Target, a DUF1499 domain-containing protein from Alphaproteobacteria: MHEYSQHFHQQLKLSGRPNMFVVASFAMPEQPRFQQRQSLPASAIAVFENGVALLSGLPGCHILGCDYAQMEWLGSVRTKHLGFVDDLAFAVRKNDLGFADYLLMSRSRIGYWDLGTNRRRITALADELSALYL

Starting minibinder: NESYSERKAKLAKKLDEYRAGKVTPEDVLDFLVKEFDAADGDDALDYDALKSAFEEFGVEEAWEEVLDLARNA

Folding the sequences together gives this model.
Amino acid sequence: MHEYSQHFHQQLKLSGRPNMFVVASFAMPEQPRFQQRQSLPASAIAVFENGVALLSGLPGCHILGCDYAQMEWLGSVRTKHLGFVDDLAFAVRKNDLGFADYLLMSRSRIGYWDLGTNRRRITALADELSALYL
Amino acid sequence: NESYSERKAKLAKKLDEYRAGKVTPEDVLDFLVKEFDAADGDDALDYDALKSAFEEFGVEEAWEEVLDLARNA
């Protein structure tokens, strides 16, 4: 896992509960709620800008923080059913090959199981982001 | 590779076991997580489909208990 700012790392709040999911372009062997994707063949800042645009376009999205210098983004989404709030995190780093490494995370603030919502949301976002670089 | 129809049949059987007193609401929740959390596309679990299944089986109180457990576990 890449180094992130202390604030971003603290807001990830990673667990193994069935109320969160992570997609990343690097291995996370200690995270059971995870899917690995490939690094993107583009500059880190370009990938960050495109990912922020996708995330900001989500219905019900509220931006909590966007740091272009650190390429770190935090937000939330309010679901239409029961008013649950899910937290989102996105960050990009340049890897040793000059490709963009990214992390996408979606997590419910409360509860044990989200009916698979966070997994579906974050894998769909990863699909959309990857599709920009085909 | 289990179809949505096959998973729905498994759910119906699990709800029969609940009605017969053979499993707890916690057992139903564990079953749902196991069978439906990773379902994609047309097989994806949604709130309305799951609620409708519980209603068809006449076990709405089990749905409320399972939802409470999912929210409060």

Every structure and binding outcome here comes from prediction, and none was measured.

## Round 1

F36→D + R71→M made predicted binding stronger, and both were carried forward. In binder helix 2, F36 had made no consistent contact. D36 lay against target W113, formed a salt bridge with R120 and a backbone hydrogen bond to R119, though it came near the like-charged D114. In helix 4, M71 kept the contact with target F84 and added L82, giving up a backbone bond to G111.

An acid beside arginines and a nonpolar chain beside nonpolar residues both make chemical sense. However, the binder also shifted, and its D37 and L45 lost contact with W113, so neither substitution can take sole credit.

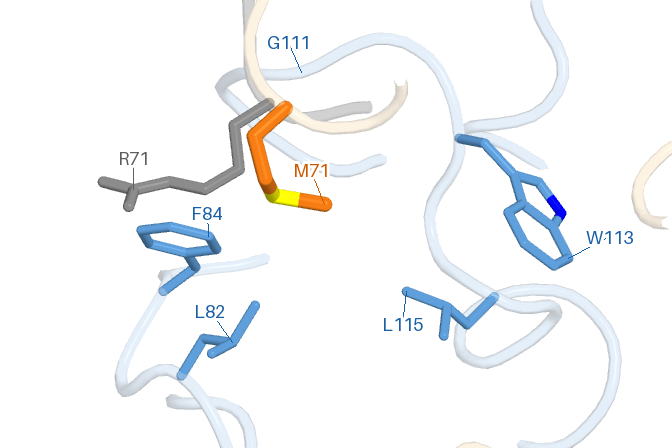
R71→M near target L82, F84, G111, W113 and L115, with the old side chain gray, the new one orange and the target's residues blue. Only one of the repeated predictions is pictured each time, with dashes for its possible hydrogen bonds; only those that persist from model to model count as bonds in the text.

## Round 2

With V33→A + W63→I, the binder was predicted to bind much worse and could not be placed reliably. V33 in helix 2 had rested against target P18 and W113, and W63 in helix 4 against L115. Both replacements were smaller and may have left hydrophobic gaps. The pair was dropped.

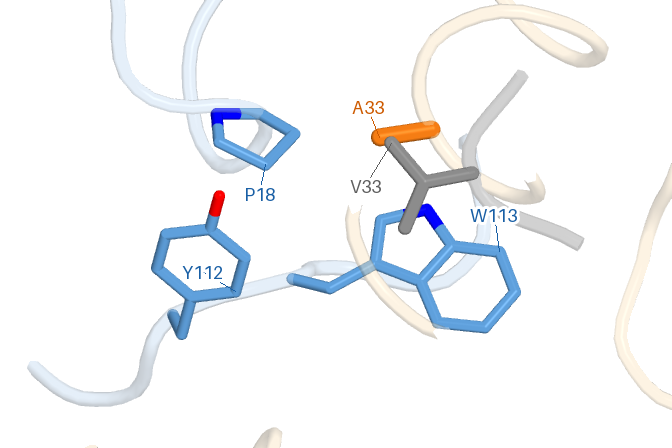
V33→A with target P18, Y112 and W113.

## Round 3

W63→L alone weakened predicted binding and was not kept. Leucine did not maintain the tryptophan's contact with target L115. Binder Y47 also lost target H81, while M71 picked up I110. Being hydrophobic was apparently not enough at position 63, where the large ring probably supplied the necessary reach.

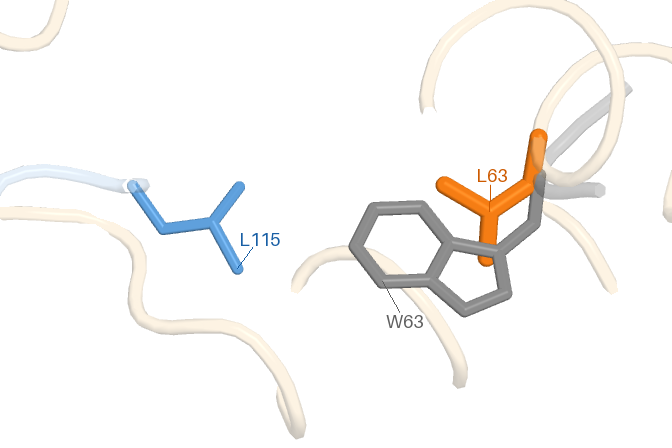
W63→L with target L115.

## Round 4

V33→I + D46→W + M71→N was predicted to bind worse than the best design so far and was set aside. Its placement was too uncertain to read new contacts. Isoleucine might have crowded target P18 and W113, and polar asparagine seemed a poor partner for L82 and F84. The bulky tryptophan replaced a loop residue that had only grazed target R120. Their effects could not be separated.

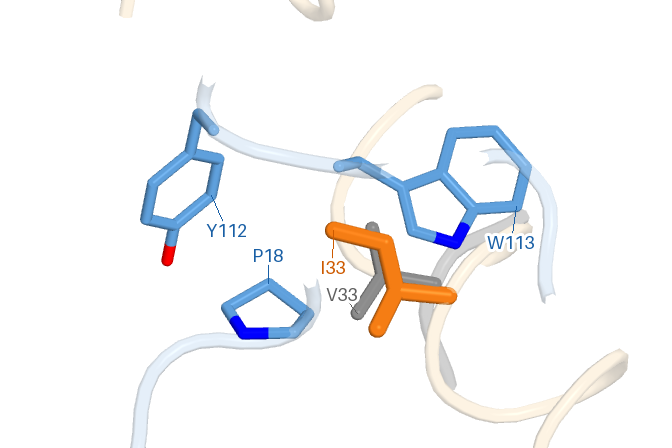
V33→I with target P18, Y112 and W113.

## Round 5

L32→M + D42→E left predicted binding about the same, and neither was adopted here. Methionine lay against target W113 as leucine had, suggesting that either nonpolar chain suited this helix 2 position. Binder loop residue 42 made no lasting contact as either acid.

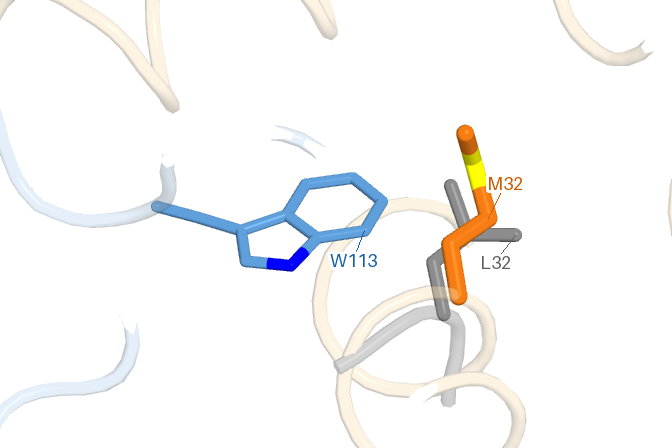
L32→M with target W113.

## Round 6

Predicted binding grew stronger with L32→M + D37→S + D40→E + N72→Q, which became the best design so far. In helix 2, S37 replaced a salt bridge to target R33 with a hydrogen bond, and M32 stayed on W113. Loop residue E40 now brushed target R119. Near the binder's C-terminus, Q72 made a backbone-to-backbone hydrogen bond with target Y112 that N72 had lacked. Binder D36 also gained a hydrogen bond to W113.

The added bonds may have helped, but no substitution was isolated, and M32 had already appeared in a variant that made little difference.

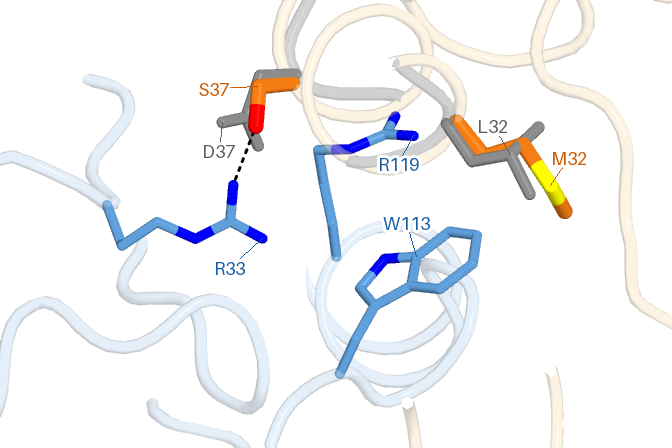
D37→S and L32→M with target R33, W113 and R119.

## Round 7

D36→E + A39→V + E40→D was predicted to bind better, and all three were retained. E36 formed salt bridges with both target R33 and R119, where D36 had bridged only to R119. It also touched G116 and kept its hydrogen bond to W113, although D114 remained close. Glutamate's extra methylene plausibly let it span the arginines.

In the following loop, V39 turned a glancing contact with target R119 into a backbone hydrogen bond, and D40, back to its starting identity, hydrogen-bonded to Q35. Binder D42 drew near the like-charged target D127. Any of the three substitutions could have contributed to the gain.

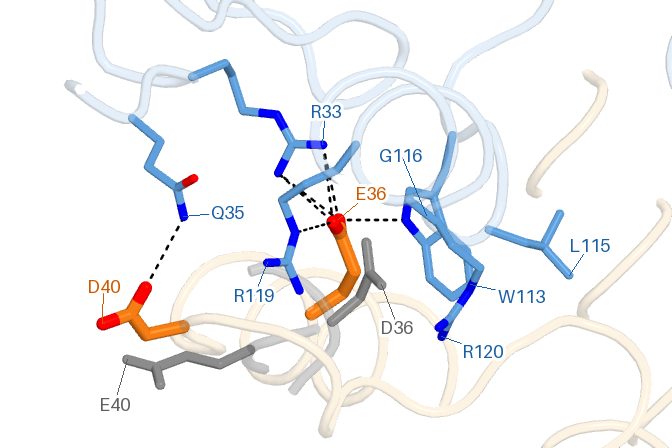
D36→E and E40→D with target R33, Q35, W113, L115, G116, R119 and R120.

## Round 8

G41→V made predicted binding much stronger and was carried forward. The loop glycine had hardly reached target R119, whereas valine settled against both R119 and R120 on a target helix. Arginine has a hydrocarbon stalk beneath its charged tip, which a small nonpolar side chain can cover. Valine may also have stiffened the loop. Binder D42 no longer sat near target D127, probably easing repulsion, while D46 lost its close contact with R120.

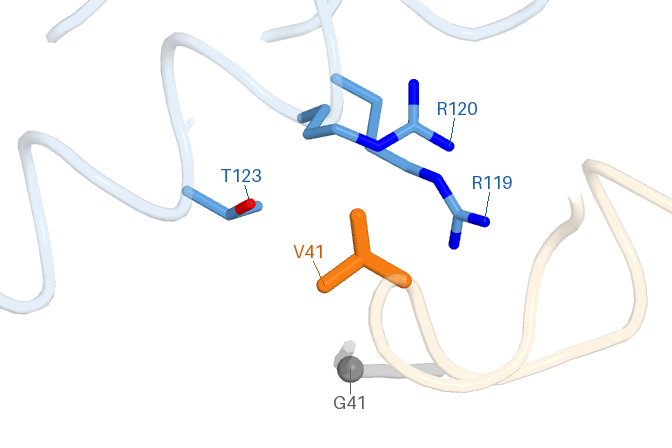
G41→V with target R119, R120 and T123.

## Round 9

V33→F + A44→F + D46→Q + Y47→L was predicted to bind far worse, gave no dependable binding geometry and was discarded. Y47 in helix 3 had covered target H81, L82 and L115, a spread that leucine might not match. Phenylalanine may have been too large for the V33 site against P18 and W113. Loop residues A44 and D46 had been only marginally engaged with the target's arginines. The cause remained unresolved.

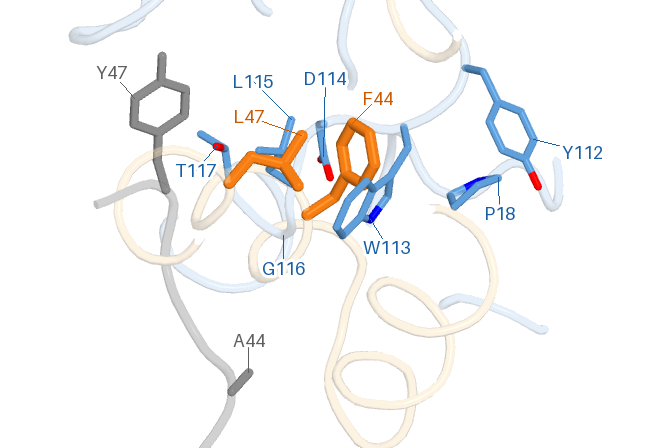
Y47→L and A44→F, laid onto the earlier design's pose, with target P18, Y112, W113, D114, L115, G116 and T117.

## Round 10

Predicted binding was far weaker after E36→R + A44→L + Q72→N, and the set was rejected. No trustworthy complex emerged. Reversing the charge at position 36 was a likely cause, since it put a positive side chain where glutamate had paired with target R33 and R119. Yet leucine also added bulk beside those at R119 and R120, and asparagine undid the substitution that had accompanied the backbone bond to Y112.

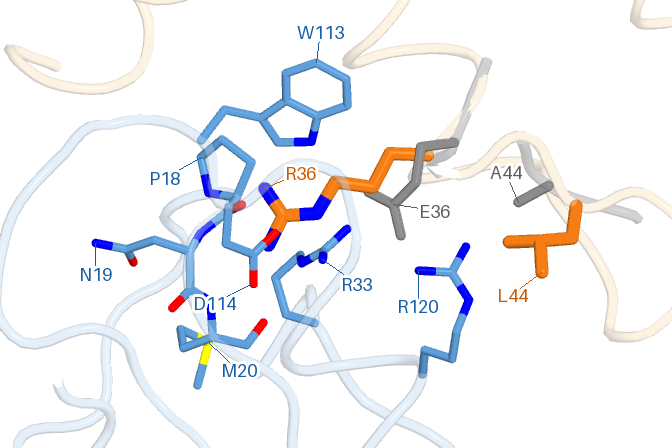
E36→R and A44→L, laid onto the earlier design's pose, with target P18, N19, M20, R33, W113, D114 and R120.

## Round 11

A70→Y on its own weakened predicted binding sharply, left the binder's position uncertain and was dropped. At the end of helix 4, A70 had nestled against target W113 while its backbone hydrogen-bonded to those of Y112 and W113. Such a close approach probably left no room for a tyrosine ring.

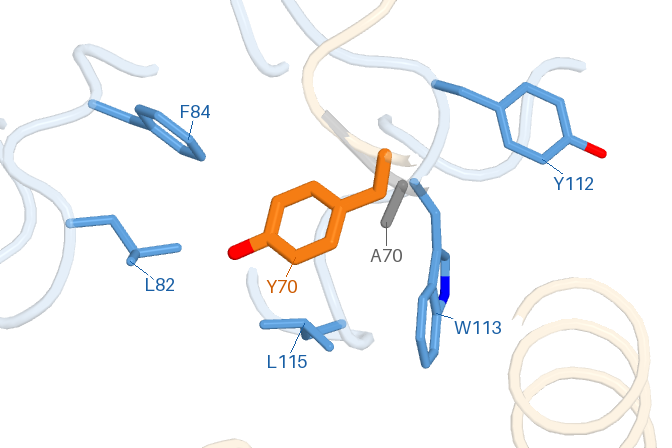
A70→Y with target L82, F84, Y112, W113 and L115.

## Round 12

E36→D + V39→A + L69→V was predicted to bind much worse and went no further. The shorter D36 kept target R119 and W113 but lost the R33 salt bridge and the G116 contact, consistent with round 7. A39 preserved the backbone bond to R119, while V69 in helix 4 lost a faint contact with Y112. Binder V41 also slipped off R119. A weaker hold on the arginines could explain the decline, though no single substitution was singled out.

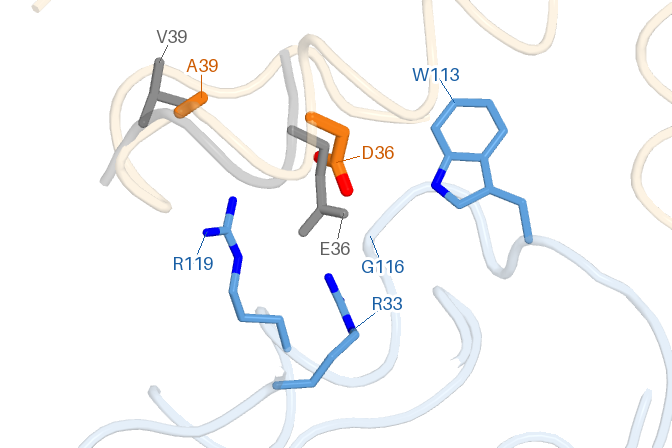
E36→D and V39→A with target R33, W113, G116 and R119.

## Round 13

L50→M left predicted binding essentially unchanged, so leucine stayed. From helix 3, methionine kept the contact with target L115 and also reached W113. The added contact brought no clear benefit, and either hydrophobic chain appeared adequate.

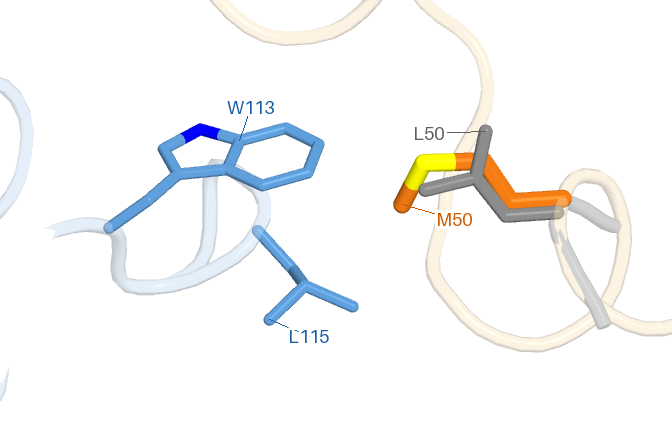
L50→M with target W113 and L115.

## Round 14

With S37→A, predicted binding was about the same, and serine was retained. Alanine lost the hydrogen bond to target R33 and only skimmed that residue. The bond seemed dispensable, perhaps because binder E36 already paired with R33.

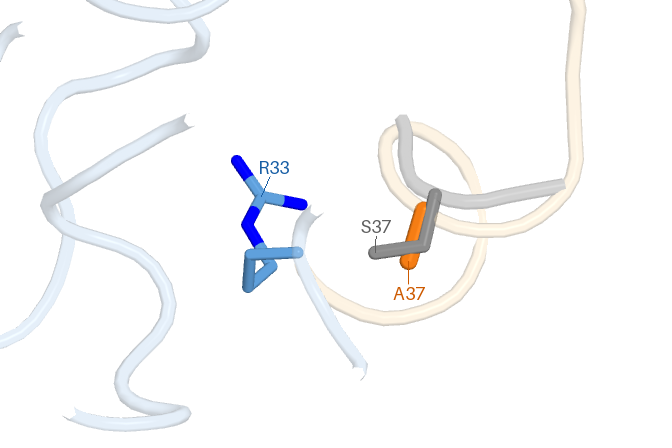
S37→A with target R33.

## Round 15

L29→A made predicted binding far weaker and was not adopted. No reliable arrangement of the complex was found. From helix 2, L29 had pressed against the aromatic rings of target Y112 and W113, and cutting it to a methyl group probably removed essential hydrophobic support.

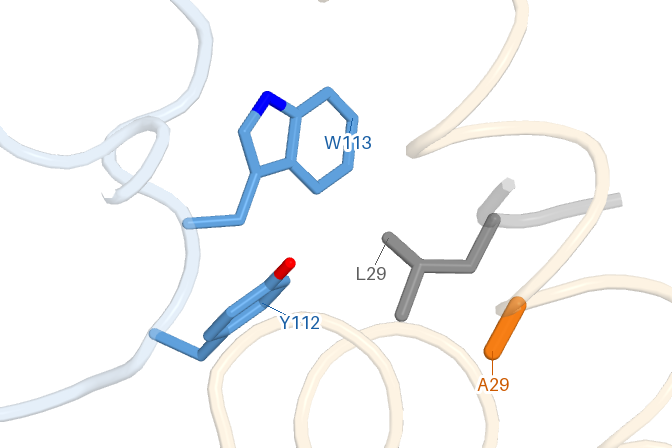
L29→A with target Y112 and W113.

## Round 16

L29→R + A44→M + A70→T + Q72→N was predicted to bind much worse and was discarded. R29 still touched target Y112 but lost W113. T70 stayed against W113 but kept its backbone bond only to Y112, and N72 lost its own bond to Y112. Binder E36 also lost the salt bridge to R119.

M44 gained close contacts with target G116, R119 and R120, and binder V41 reached T123. These gains apparently did not offset the losses, which fitted the sensitivity of positions 29 and 70 seen in single substitutions.

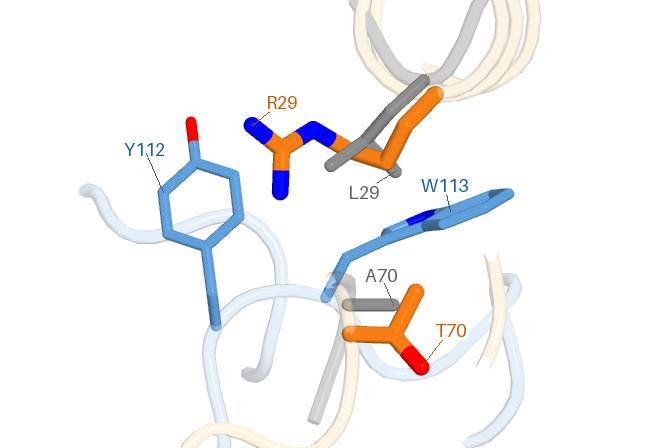
A70→T and L29→R with target Y112 and W113.

## Final design

The best design overall came from round 8: NESYSERKAKLAKKLDEYRAGKVTPEDVLDFMVKEESAVDVDDALDYDALKSAFEEFGVEEAWEEVLDLAMQA

Relative to the start, it carried L32→M + F36→E + D37→S + A39→V + G41→V + R71→M + N72→Q. It was predicted to bind far better, with a confidently modelled interface.

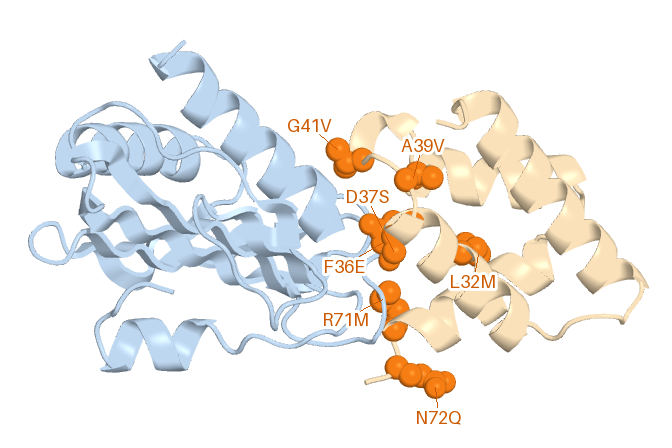
The whole final complex, with the target pale blue, the binder pale orange and side chains that differ from the start as orange spheres.

## What this target wants

The predictions favor hydrophobic cover for the target loop bearing Y112, W113 and L115. Binder L29, M32 and V33 surrounded W113, while Y47, L50, W63 and L67 met L115, and M71 covered L82 and F84. Leucine and methionine both served at 32 and 50. A small alanine at 70 suited the close backbone pairing with Y112 and W113, which Q72 extended.

At the target's arginines, the predictions favor a long acid at binder position 36 to span R33 and R119, and valine at 41 to lie against R119 and R120. Position 39 contributed through its backbone, and 37 accepted serine or alanine.

The clearest things to avoid are shrinking binder L29 or W63 and putting a bulky ring at 70. Reversing or shortening E36, or replacing V33, also accompanied weaker predicted binding, but only in combination with other substitutions.